# Reshaping a minibinder for a CREG-like beta-barrel

The binder covers a surface of strands, loops and short helical stretches on a CREG-like beta-barrel domain-containing protein from Rhodopirellula.

Target sequence: MSTSEPSTADIVSGLMNQCTVGSLATQMADSDASPRPYVSLVTVARVGETSMAMLLSGLAKHTQNLAKCPAVSLLLCEETSPDSDPMAAPRATLMGQIVRLPHEDDMNVRDAFLQKHPNSRMVAGFGDFFFHVMHIEECHVIAGFGRIETLSSSCLRV

Starting 87-residue minibinder: SKRQRVSRKLAKALQHSKSPKAREAAQGGLYALGMIDNPLTDDQLRGLVRKAFDMQLPPGAAERALAVILGDDDDADDAEEFFRNFR

Backbone model:
Amino acid sequence: MSTSEPSTADIVSGLMNQCTVGSLATQMADSDASPRPYVSLVTVARVGETSMAMLLSGLAKHTQNLAKCPAVSLLLCEETSPDSDPMAAPRATLMGQIVRLPHEDDMNVRDAFLQKHPNSRMVAGFGDFFFHVMHIEECHVIAGFGRIETLSSSCLRV
Amino acid sequence: SKRQRVSRKLAKALQHSKSPKAREAAQGGLYALGMIDNPLTDDQLRGLVRKAFDMQLPPGAAERALAVILGDDDDADDAEEFFRNFR
Repeated sequence: MSTSEPSTADIVSGLMNQCTVGSLATQMADSDASPRPYVSLVTVARVGETSMAMLLSGLAKHTQNLAKCPAVSLLLCEETSPDSDPMAAPRATLMGQIVRLPHEDDMNVRDAFLQKHPNSRMVAGFGDFFFHVMHIEECHVIAGFGRIETLSSSCLRV
Repeated sequence: SKRQRVSRKLAKALQHSKSPKAREAAQGGLYALGMIDNPLTDDQLRGLVRKAFDMQLPPGAAERALAVILGDDDDADDAEEFFRNFR
């Protein structure tokens, strides 16, 4: 592996560290009808090597969805400039399982999330908002034109 | 919608109040509403906004601000004028 270019794992780690928002895909929880995907914007923070934290309201649709089906995906995109081709920018789809943390067990995730998102401090104190942790199982990364790879989450560990 | 009216009044509080605590409450209310991607009942909407103001302001000041923000009158000029003078 050349040290002159970042690996695809380094690109995913970079996205996890830098992105403040992501697109969360959940399965709609509204019926026994055909499954329907739902995509929503969430604020994100990396916790540990292979997990992403989110602060979610118990009233939100994506929170109701993931409570019934915890298999989720999270798209992380690098922000593009007017001078760049947006389809050349790195992005990664993270796939895994999400869990809600009880308030009494959220201290480490809370601290990491609020360091990245200090404007969430008030809302994090509302009793109907909960920290959630997505445990990543697999990443599909597009690191720019022609560089496409699917990685196990083990590739994100130091 | 009531959510739109309340959000506009919160934005006026954030933009015009000279009270840092009122601005923090307004910002917190707007942030909480932005994190919920589906319709809210009136009770849910009022509860989120009340929580934000009760955390930052004493009860008398919070009740005065909330009466403007949660009132059924959709006159944004009244909210702007109120918060320009709200300390």

All structures and binding effects here are computed, not measured.

The binder's second and third helices face target residues around Met122 and Phe126, while the loop between them runs along target Leu59 to His62. Each candidate adds swaps to the current lead, initially the starting design. Swapped residues always belong to the binder, and the partners they touch belong to the target.

## Candidate 1

We change alanine 32 to methionine and asparagine 38 to serine. Ala32, in helix 2, grazes Val123, Phe126 and Phe129. Asn38, in the loop, hydrogen-bonds to the backbone of Leu59 and Lys61.

With these swaps in place, predicted binding falls sharply. Met32 presses against those hydrophobic neighbors, but binder Leu40 and Leu48 lose contact, and Ser38 gives up the Lys61 bond. The methionine may wedge the surfaces apart, or the serine may be too short.

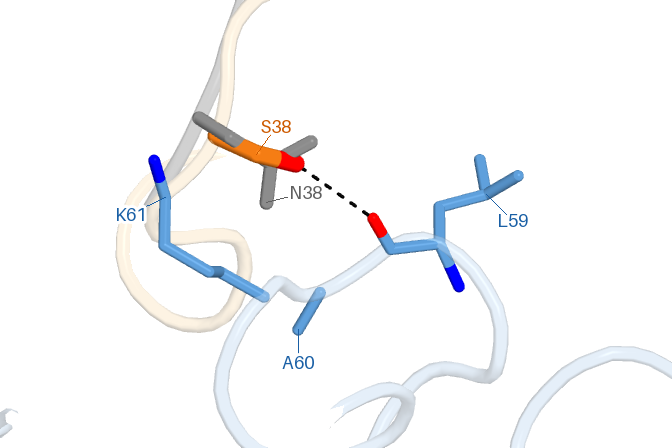
Asparagine 38 to serine beside target Leu59, Ala60 and Lys61, with the old side chain gray, the new one orange and target residues blue. Dashes in these pictures mark polar contacts in a single prediction; the text counts only contacts that most of the models share.

## Candidate 2

Next come asparagine 38 to aspartate and alanine 52 to phenylalanine. Asn38 bonds to the target backbone, and Ala52, in helix 3, brushes Met122 and Phe126.

According to the prediction, this variant binds far worse than the current lead. No reliable arrangement emerges. Aspartate lacks asparagine's hydrogen-bond donor, and phenylalanine may not fit, so either could be responsible.

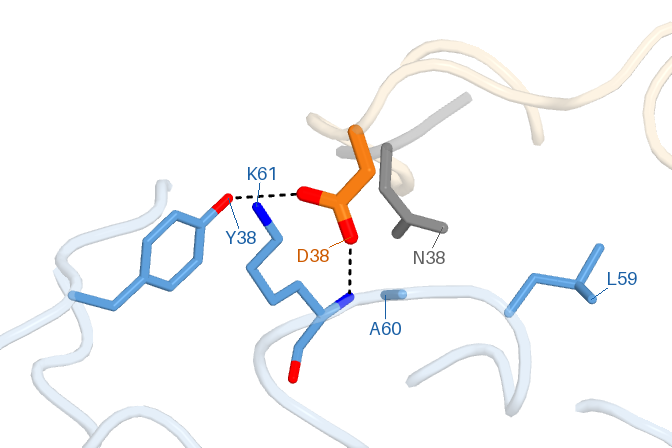
Asparagine 38 to aspartate near target Tyr38, Leu59, Ala60 and Lys61.

## Candidate 3

Both swaps lie in the loop: isoleucine 36 to threonine and asparagine 38 to isoleucine. Ile36 rests against Ser57 and Leu59, near Asn38's backbone bonds.

Carrying these, the binder is expected to attach less firmly. Thr36 keeps only Leu59, while Ile38 lies along Leu59 to Lys61 without hydrogen bonding. Polar and hydrophobic groups have traded places, apparently against the target's preference.

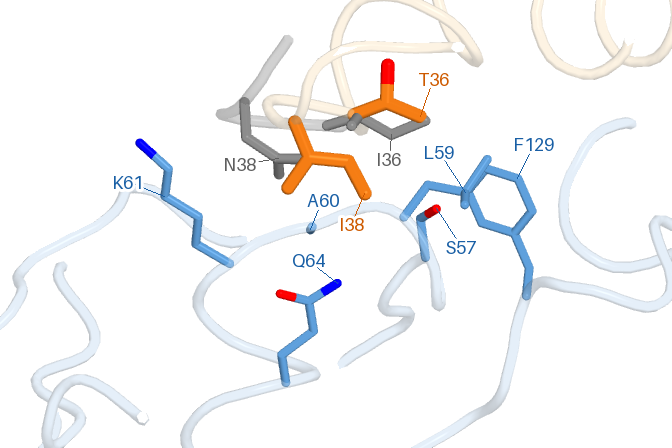
Isoleucine 36 to threonine and asparagine 38 to isoleucine near target Ser57, Leu59, Ala60 and Lys61.

## Candidate 4

We try alanine 32 to serine and methionine 55 to phenylalanine. Ala32 sits at the edge of contact with Val123, Phe126 and Phe129, and Met55, in helix 3, spans Met122 and Phe126.

With this pair in place, modelled binding falls. Ser32 stays marginal, while both Phe55 and binder Leu48 lose Phe126. A rigid ring may fit less well than flexible methionine, and a hydroxyl probably gains little among hydrophobic neighbors.

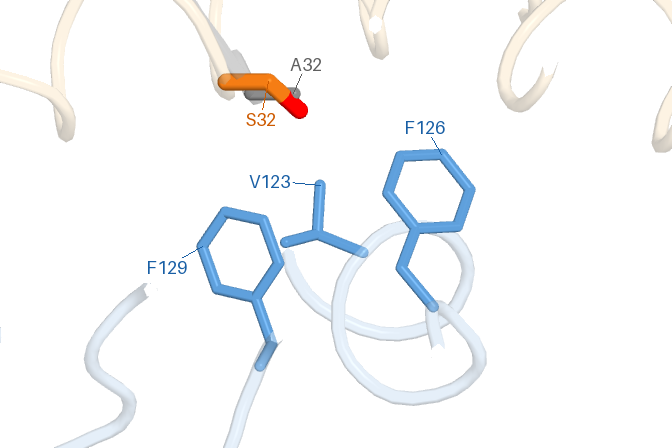
Alanine 32 to serine beside target Val123, Phe126 and Phe129.

## Candidate 5

The swaps are glycine 28 to leucine, aspartate 37 to leucine and lysine 51 to tryptophan. Gly28, in helix 2, skims Met122 and Val123. Asp37, in the loop, hydrogen-bonds to Tyr38, His62 and the Lys61 backbone. Lys51, in helix 3, leans on Phe126 and forms a salt bridge with Asp128.

The prediction has this variant binding worse than the current lead. Leu28 and Trp51 both reach Met122, but Leu37 touches only Ser40, and binder Met55 and Gln56 give up contacts. Extra hydrophobic bulk apparently cannot replace the lost polar bonds.

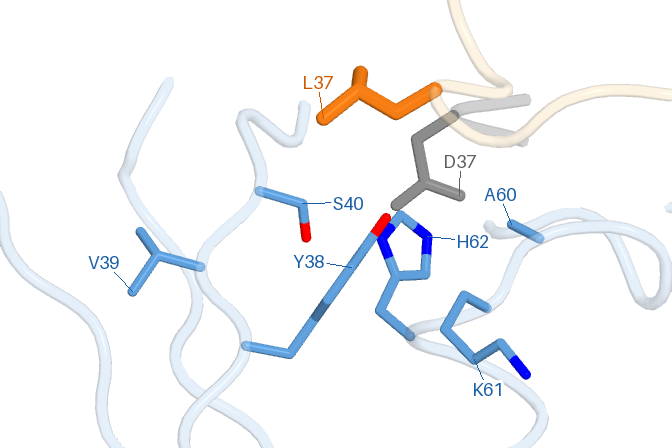
Aspartate 37 to leucine near target Tyr38, Ser40, Lys61 and His62.

## Candidate 6

Now we change isoleucine 36 to leucine and aspartate 37 to serine. Ile36 meets Ser57 and Leu59, and Asp37 links Tyr38, Lys61 and His62.

Carrying both, the binder is predicted to hold less firmly. Leu36 adds Ala60, but Ser37 bonds only to Tyr38, and binder Leu40 leaves Leu59. A hydroxyl probably cannot serve as many partners as a carboxylate.

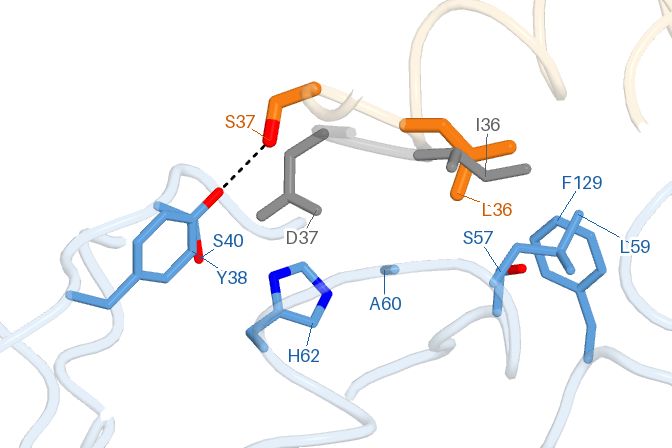
Isoleucine 36 to leucine and aspartate 37 to serine near target Tyr38, Ser57, Leu59 and His62.

## Candidate 7

This candidate takes glutamate 24 to phenylalanine and glutamine 56 to glutamate. Both flank Met122: Glu24 lightly from helix 2, Gln56 more closely from helix 3.

With these in place, computed binding drops steeply. The model finds no dependable binding position, so contacts cannot show whether the new ring or the new charge is responsible.

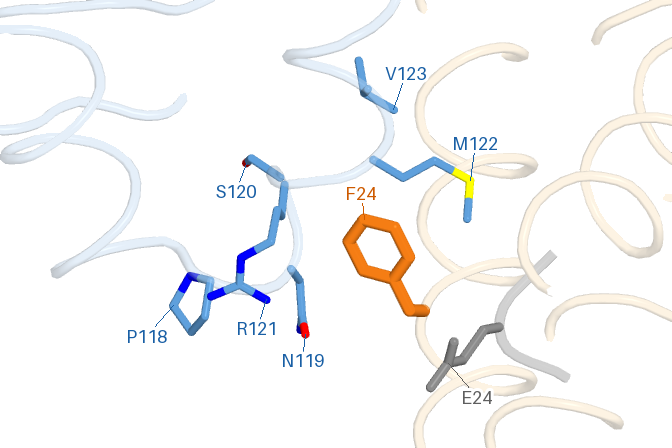
Glutamate 24 to phenylalanine, laid onto the earlier design's pose, near target Asn119, Arg121 and Met122.

## Candidate 8

We combine glutamate 24 to leucine, asparagine 38 to glutamate and methionine 55 to leucine. Glu24 brushes Met122, Asn38 holds the backbone around Ala60, and Met55 covers Met122 and Phe126.

According to the prediction, this variant binds much worse than the current lead. Its placement is uncertain. Glutamate, like aspartate, cannot donate a hydrogen bond to the target backbone, though the other swaps may contribute.

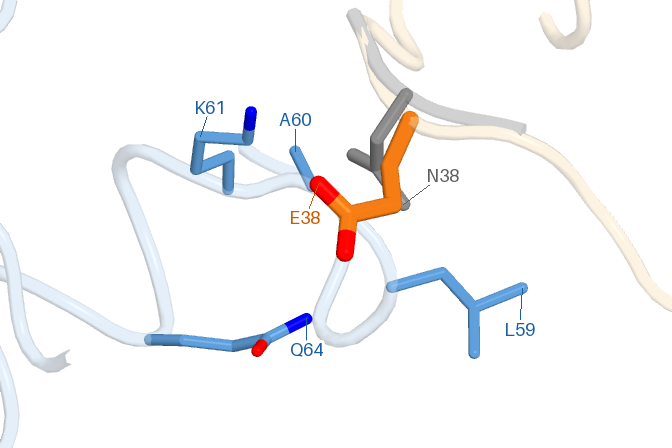
Asparagine 38 to glutamate near target Leu59, Ala60, Lys61 and Gln64.

## Candidate 9

Here we change glycine 28 to alanine, leucine 48 to glutamine and lysine 51 to leucine. Gly28 just reaches Met122 and Val123. Leu48 and Lys51 meet Phe126 from helix 3, and Lys51 also pairs with Asp128.

Carrying these, the binder is expected to attach far less firmly. Ala28 settles against Met122 and Leu51 keeps Phe126 without the salt bridge. Gln48 leaves that ring for Leu59 and a hydrogen bond to Asp128. Binder Tyr31, Ile36 and Asn38 also shed contacts, suggesting that the helix 3 changes shift the whole fit.

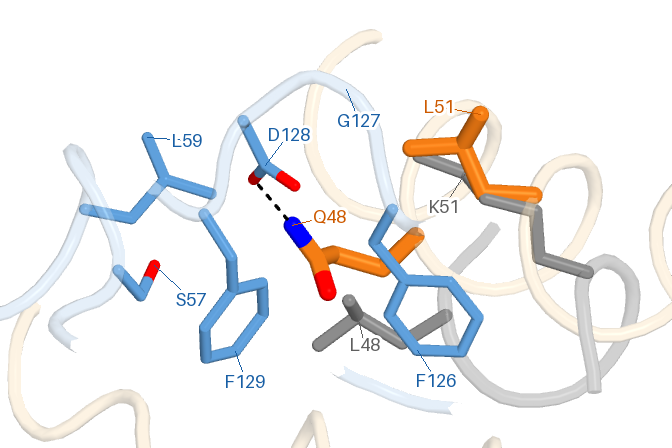
Leucine 48 to glutamine and lysine 51 to leucine near target Leu59, Phe126 and Asp128.

## Candidate 10

The swaps are aspartate 37 to isoleucine, asparagine 38 to histidine and leucine 48 to tyrosine. Asp37 and Asn38 supply the loop's hydrogen bonds, and Leu48 touches Phe126.

With all three in place, predicted binding falls a long way. No trustworthy complex appears. Disrupting the loop's bonds is a plausible cause, as is crowding by the tyrosine.

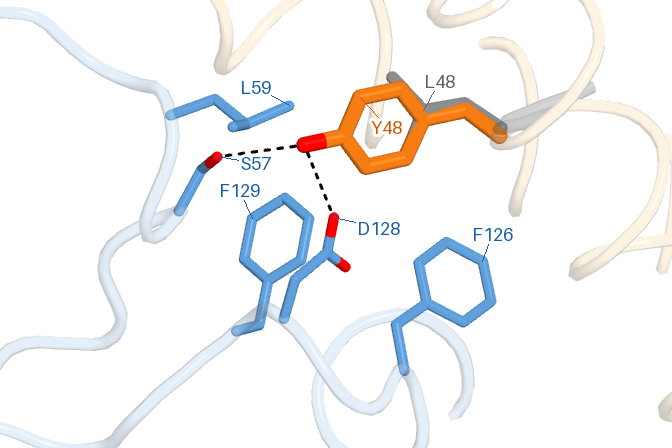
Leucine 48 to tyrosine near target Leu59, Phe126, Asp128 and Phe129.

## Candidate 11

Within helix 3, we change glutamine 44 to valine and alanine 52 to glycine. Gln44 lies against Leu59, and Ala52 grazes Met122 and Phe126.

The model has this variant binding far worse than the current lead, with no clear placement. Valine and glycine both favor helices less than the residues they replace, so helix 3 may be destabilized.

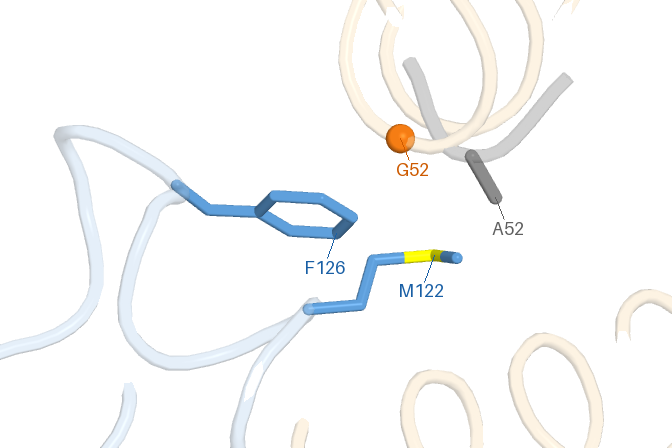
Alanine 52 to glycine, laid onto the earlier design's pose, beside target Met122 and Phe126.

## Candidate 12

We try alanine 32 to valine, leucine 48 to asparagine and alanine 52 to aspartate. All three face Phe126, Leu48 closely and the alanines only lightly.

Carrying this set, the binder is predicted to attach much less firmly. The model cannot position it convincingly. Polar groups are probably costly to bury against an aromatic ring, and valine may crowd its site.

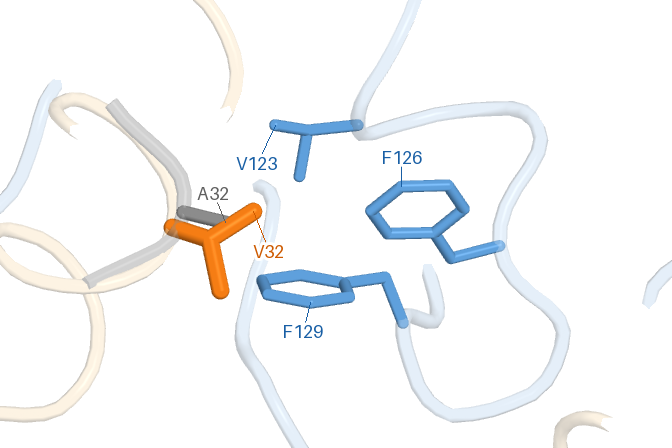
Alanine 32 to valine beside target Val123, Phe126 and Phe129.

## Candidate 13

Next are tyrosine 31 to arginine, alanine 32 to glutamine and glutamine 44 to arginine. Tyr31, in helix 2, hydrogen-bonds to Ser120 and lies against it and Val123. Ala32 skims the hydrophobic patch around Phe126, and Gln44 touches Leu59.

With these in place, modelled binding drops heavily. The complex is poorly defined, perhaps because long polar side chains now face largely hydrophobic partners.

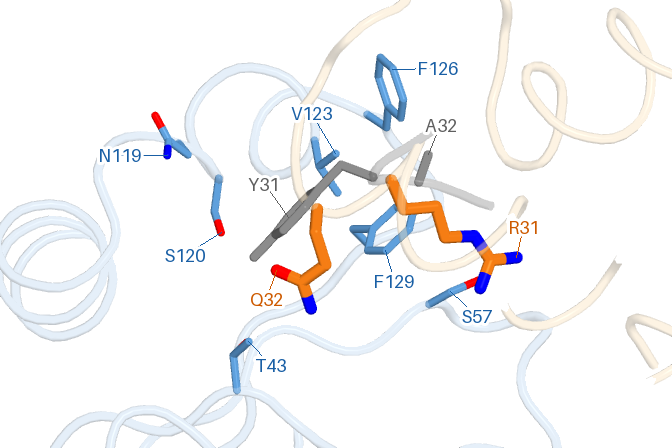
Tyrosine 31 to arginine and alanine 32 to glutamine near target Ser120, Val123, Phe126 and Phe129.

## Candidate 14

We change tyrosine 31 to leucine, aspartate 43 to glutamate and aspartate 74 to serine. Tyr31 bonds to Ser120 and touches Val123. Asp43, in helix 3, and Asp74, in a later loop, have no lasting partners.

According to the prediction, this variant binds better than the current lead and replaces it, with all three swaps carried forward. Leu31 covers Ser120 and Val123 without the hydrogen bond, while Glu43 and Ser74 stay off the target. Binder Ile36 gains Phe129, and Asp37 adds a bond to the His62 backbone. The smaller leucine may let the loop seat more closely, although its effect is not isolated.

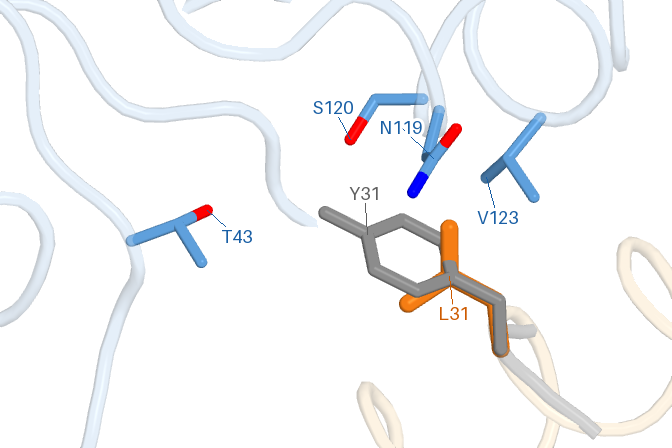
Tyrosine 31 to leucine near target Thr43, Asn119, Ser120 and Val123.

## Candidate 15

The swaps are glutamate 24 to glutamine, leucine 31 to lysine and aspartate 37 to phenylalanine. Glu24 brushes Met122, Leu31 covers Ser120 and Val123, and Asp37 bonds to Tyr38, Lys61 and His62.

Carrying these, the binder is expected to hold far less firmly. No credible arrangement emerges. Phenylalanine cannot make aspartate's hydrogen bonds, and lysine probably brings unwelcome charge toward Val123.

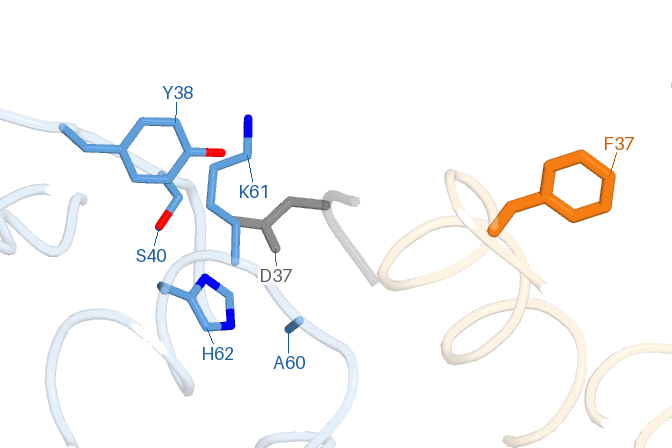
Aspartate 37 to phenylalanine, laid onto the earlier design's pose, near target Tyr38, Lys61 and His62.

## Candidate 16

We pair glycine 28 to alanine with glycine 47 to lysine. Gly28 skims Met122 and Val123, while Gly47, in helix 3, has no regular partner.

With both in place, predicted binding rises, and this candidate becomes the current lead. Ala28 rests on Met122, binder Ala32 closes on Val123, and Lys47 stays clear of the target. The methyl group may fill a gap, and replacing glycines may steady both helices. Ala28 also appears in candidate 9, so it evidently cannot offset unfavorable swaps elsewhere.

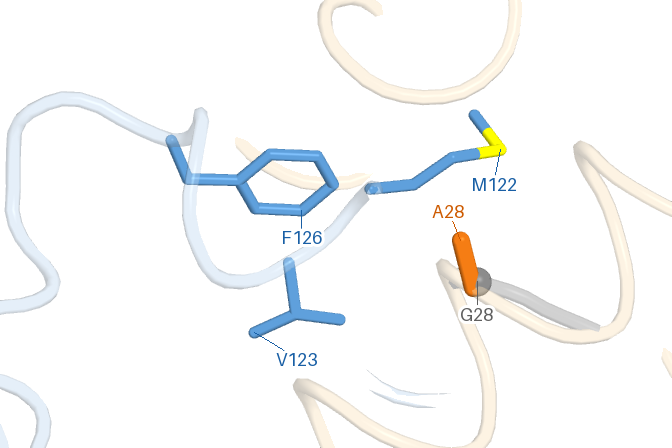
Glycine 28 to alanine beside target Met122, Val123 and Phe126.

## Candidate 17

Now come isoleucine 36 to threonine, leucine 40 to glutamine and glutamine 56 to methionine. In the loop, Ile36 touches Ser57, Leu59 and Phe129, and Leu40 also meets Leu59. Gln56 lies against Met122.

The prediction has this variant binding much worse than the current lead. Met56 keeps Met122. Thr36 bonds to Ser57 but loses Phe129, Gln40 disengages, and binder Asp37 and Leu48 shed contacts. Thinner hydrophobic cover around target Leu59 probably loosens the loop.

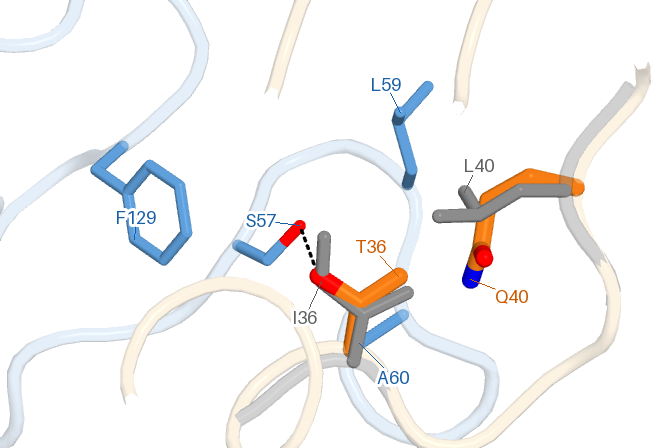
Isoleucine 36 to threonine and leucine 40 to glutamine near target Ser57, Leu59 and Phe129.

## Candidate 18

We change alanine 22 to valine, lysine 51 to serine and glutamate 80 to alanine. Lys51 leans on Phe126, while Ala22, in helix 2, and Glu80, in helix 5, lack stable partners.

Carrying these, the binder is predicted to attach less firmly. Val22 and Ala80 remain off the target. Ser51 scarcely reaches Phe126, and binder Leu48 loses it, although Asn38 regains a Lys61 backbone bond. Lysine's long hydrocarbon stem probably helps cover the ring.

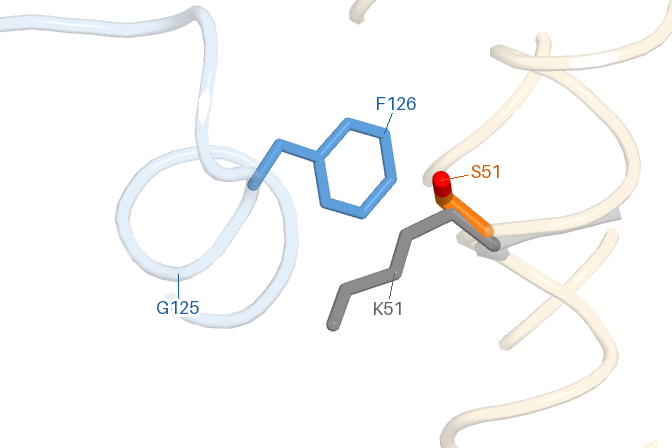
Lysine 51 to serine beside target Gly125 and Phe126.

## What this target wants from a binder

The best design is candidate 16, with a confidently modelled interface and far better predicted binding than the start. It carries glycine 28 to alanine, tyrosine 31 to leucine, aspartate 43 to glutamate, glycine 47 to lysine and aspartate 74 to serine.

Final sequence: SKRQRVSRKLAKALQHSKSPKAREAAQAGLLALGMIDNPLTDEQLRKLVRKAFDMQLPPGAAERALAVILGDDSDADDAEEFFRNFR

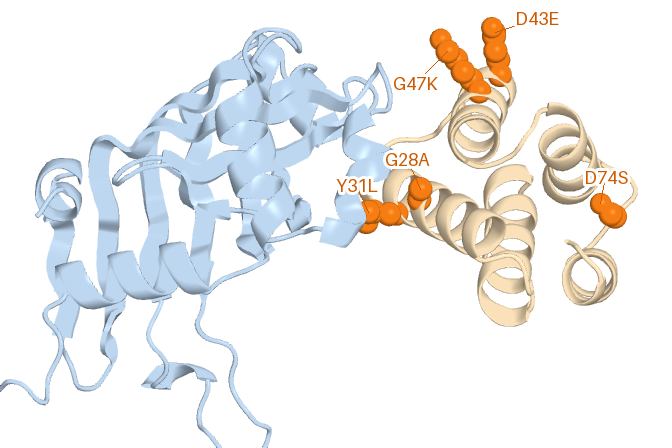
The whole final complex, with the target pale blue, the binder pale orange and side chains that differ from the start as orange spheres.

Because swaps come in groups, lessons about single positions are inferences. In the binder's loop, the predictions favor Asp37 for hydrogen bonds to target Tyr38, Lys61 and His62, and Asn38 for bonds to the target's Leu59 backbone and Gln64. Around them, binder Met35, Ile36 and Leu40 provide hydrophobic cover for target Leu55, Leu59 and Phe129.

Against target Met122, Val123 and Phe126, the predictions favor a close, mostly nonpolar fit from the binder: small alanines at 28, 32 and 52, leucines at 31 and 48, and long, flexible side chains at 51 and 55. They argue against replacing Asp37 or Asn38, putting charge at 31, making 36, 40 or 48 polar, and forcing bulk into the alanine sites.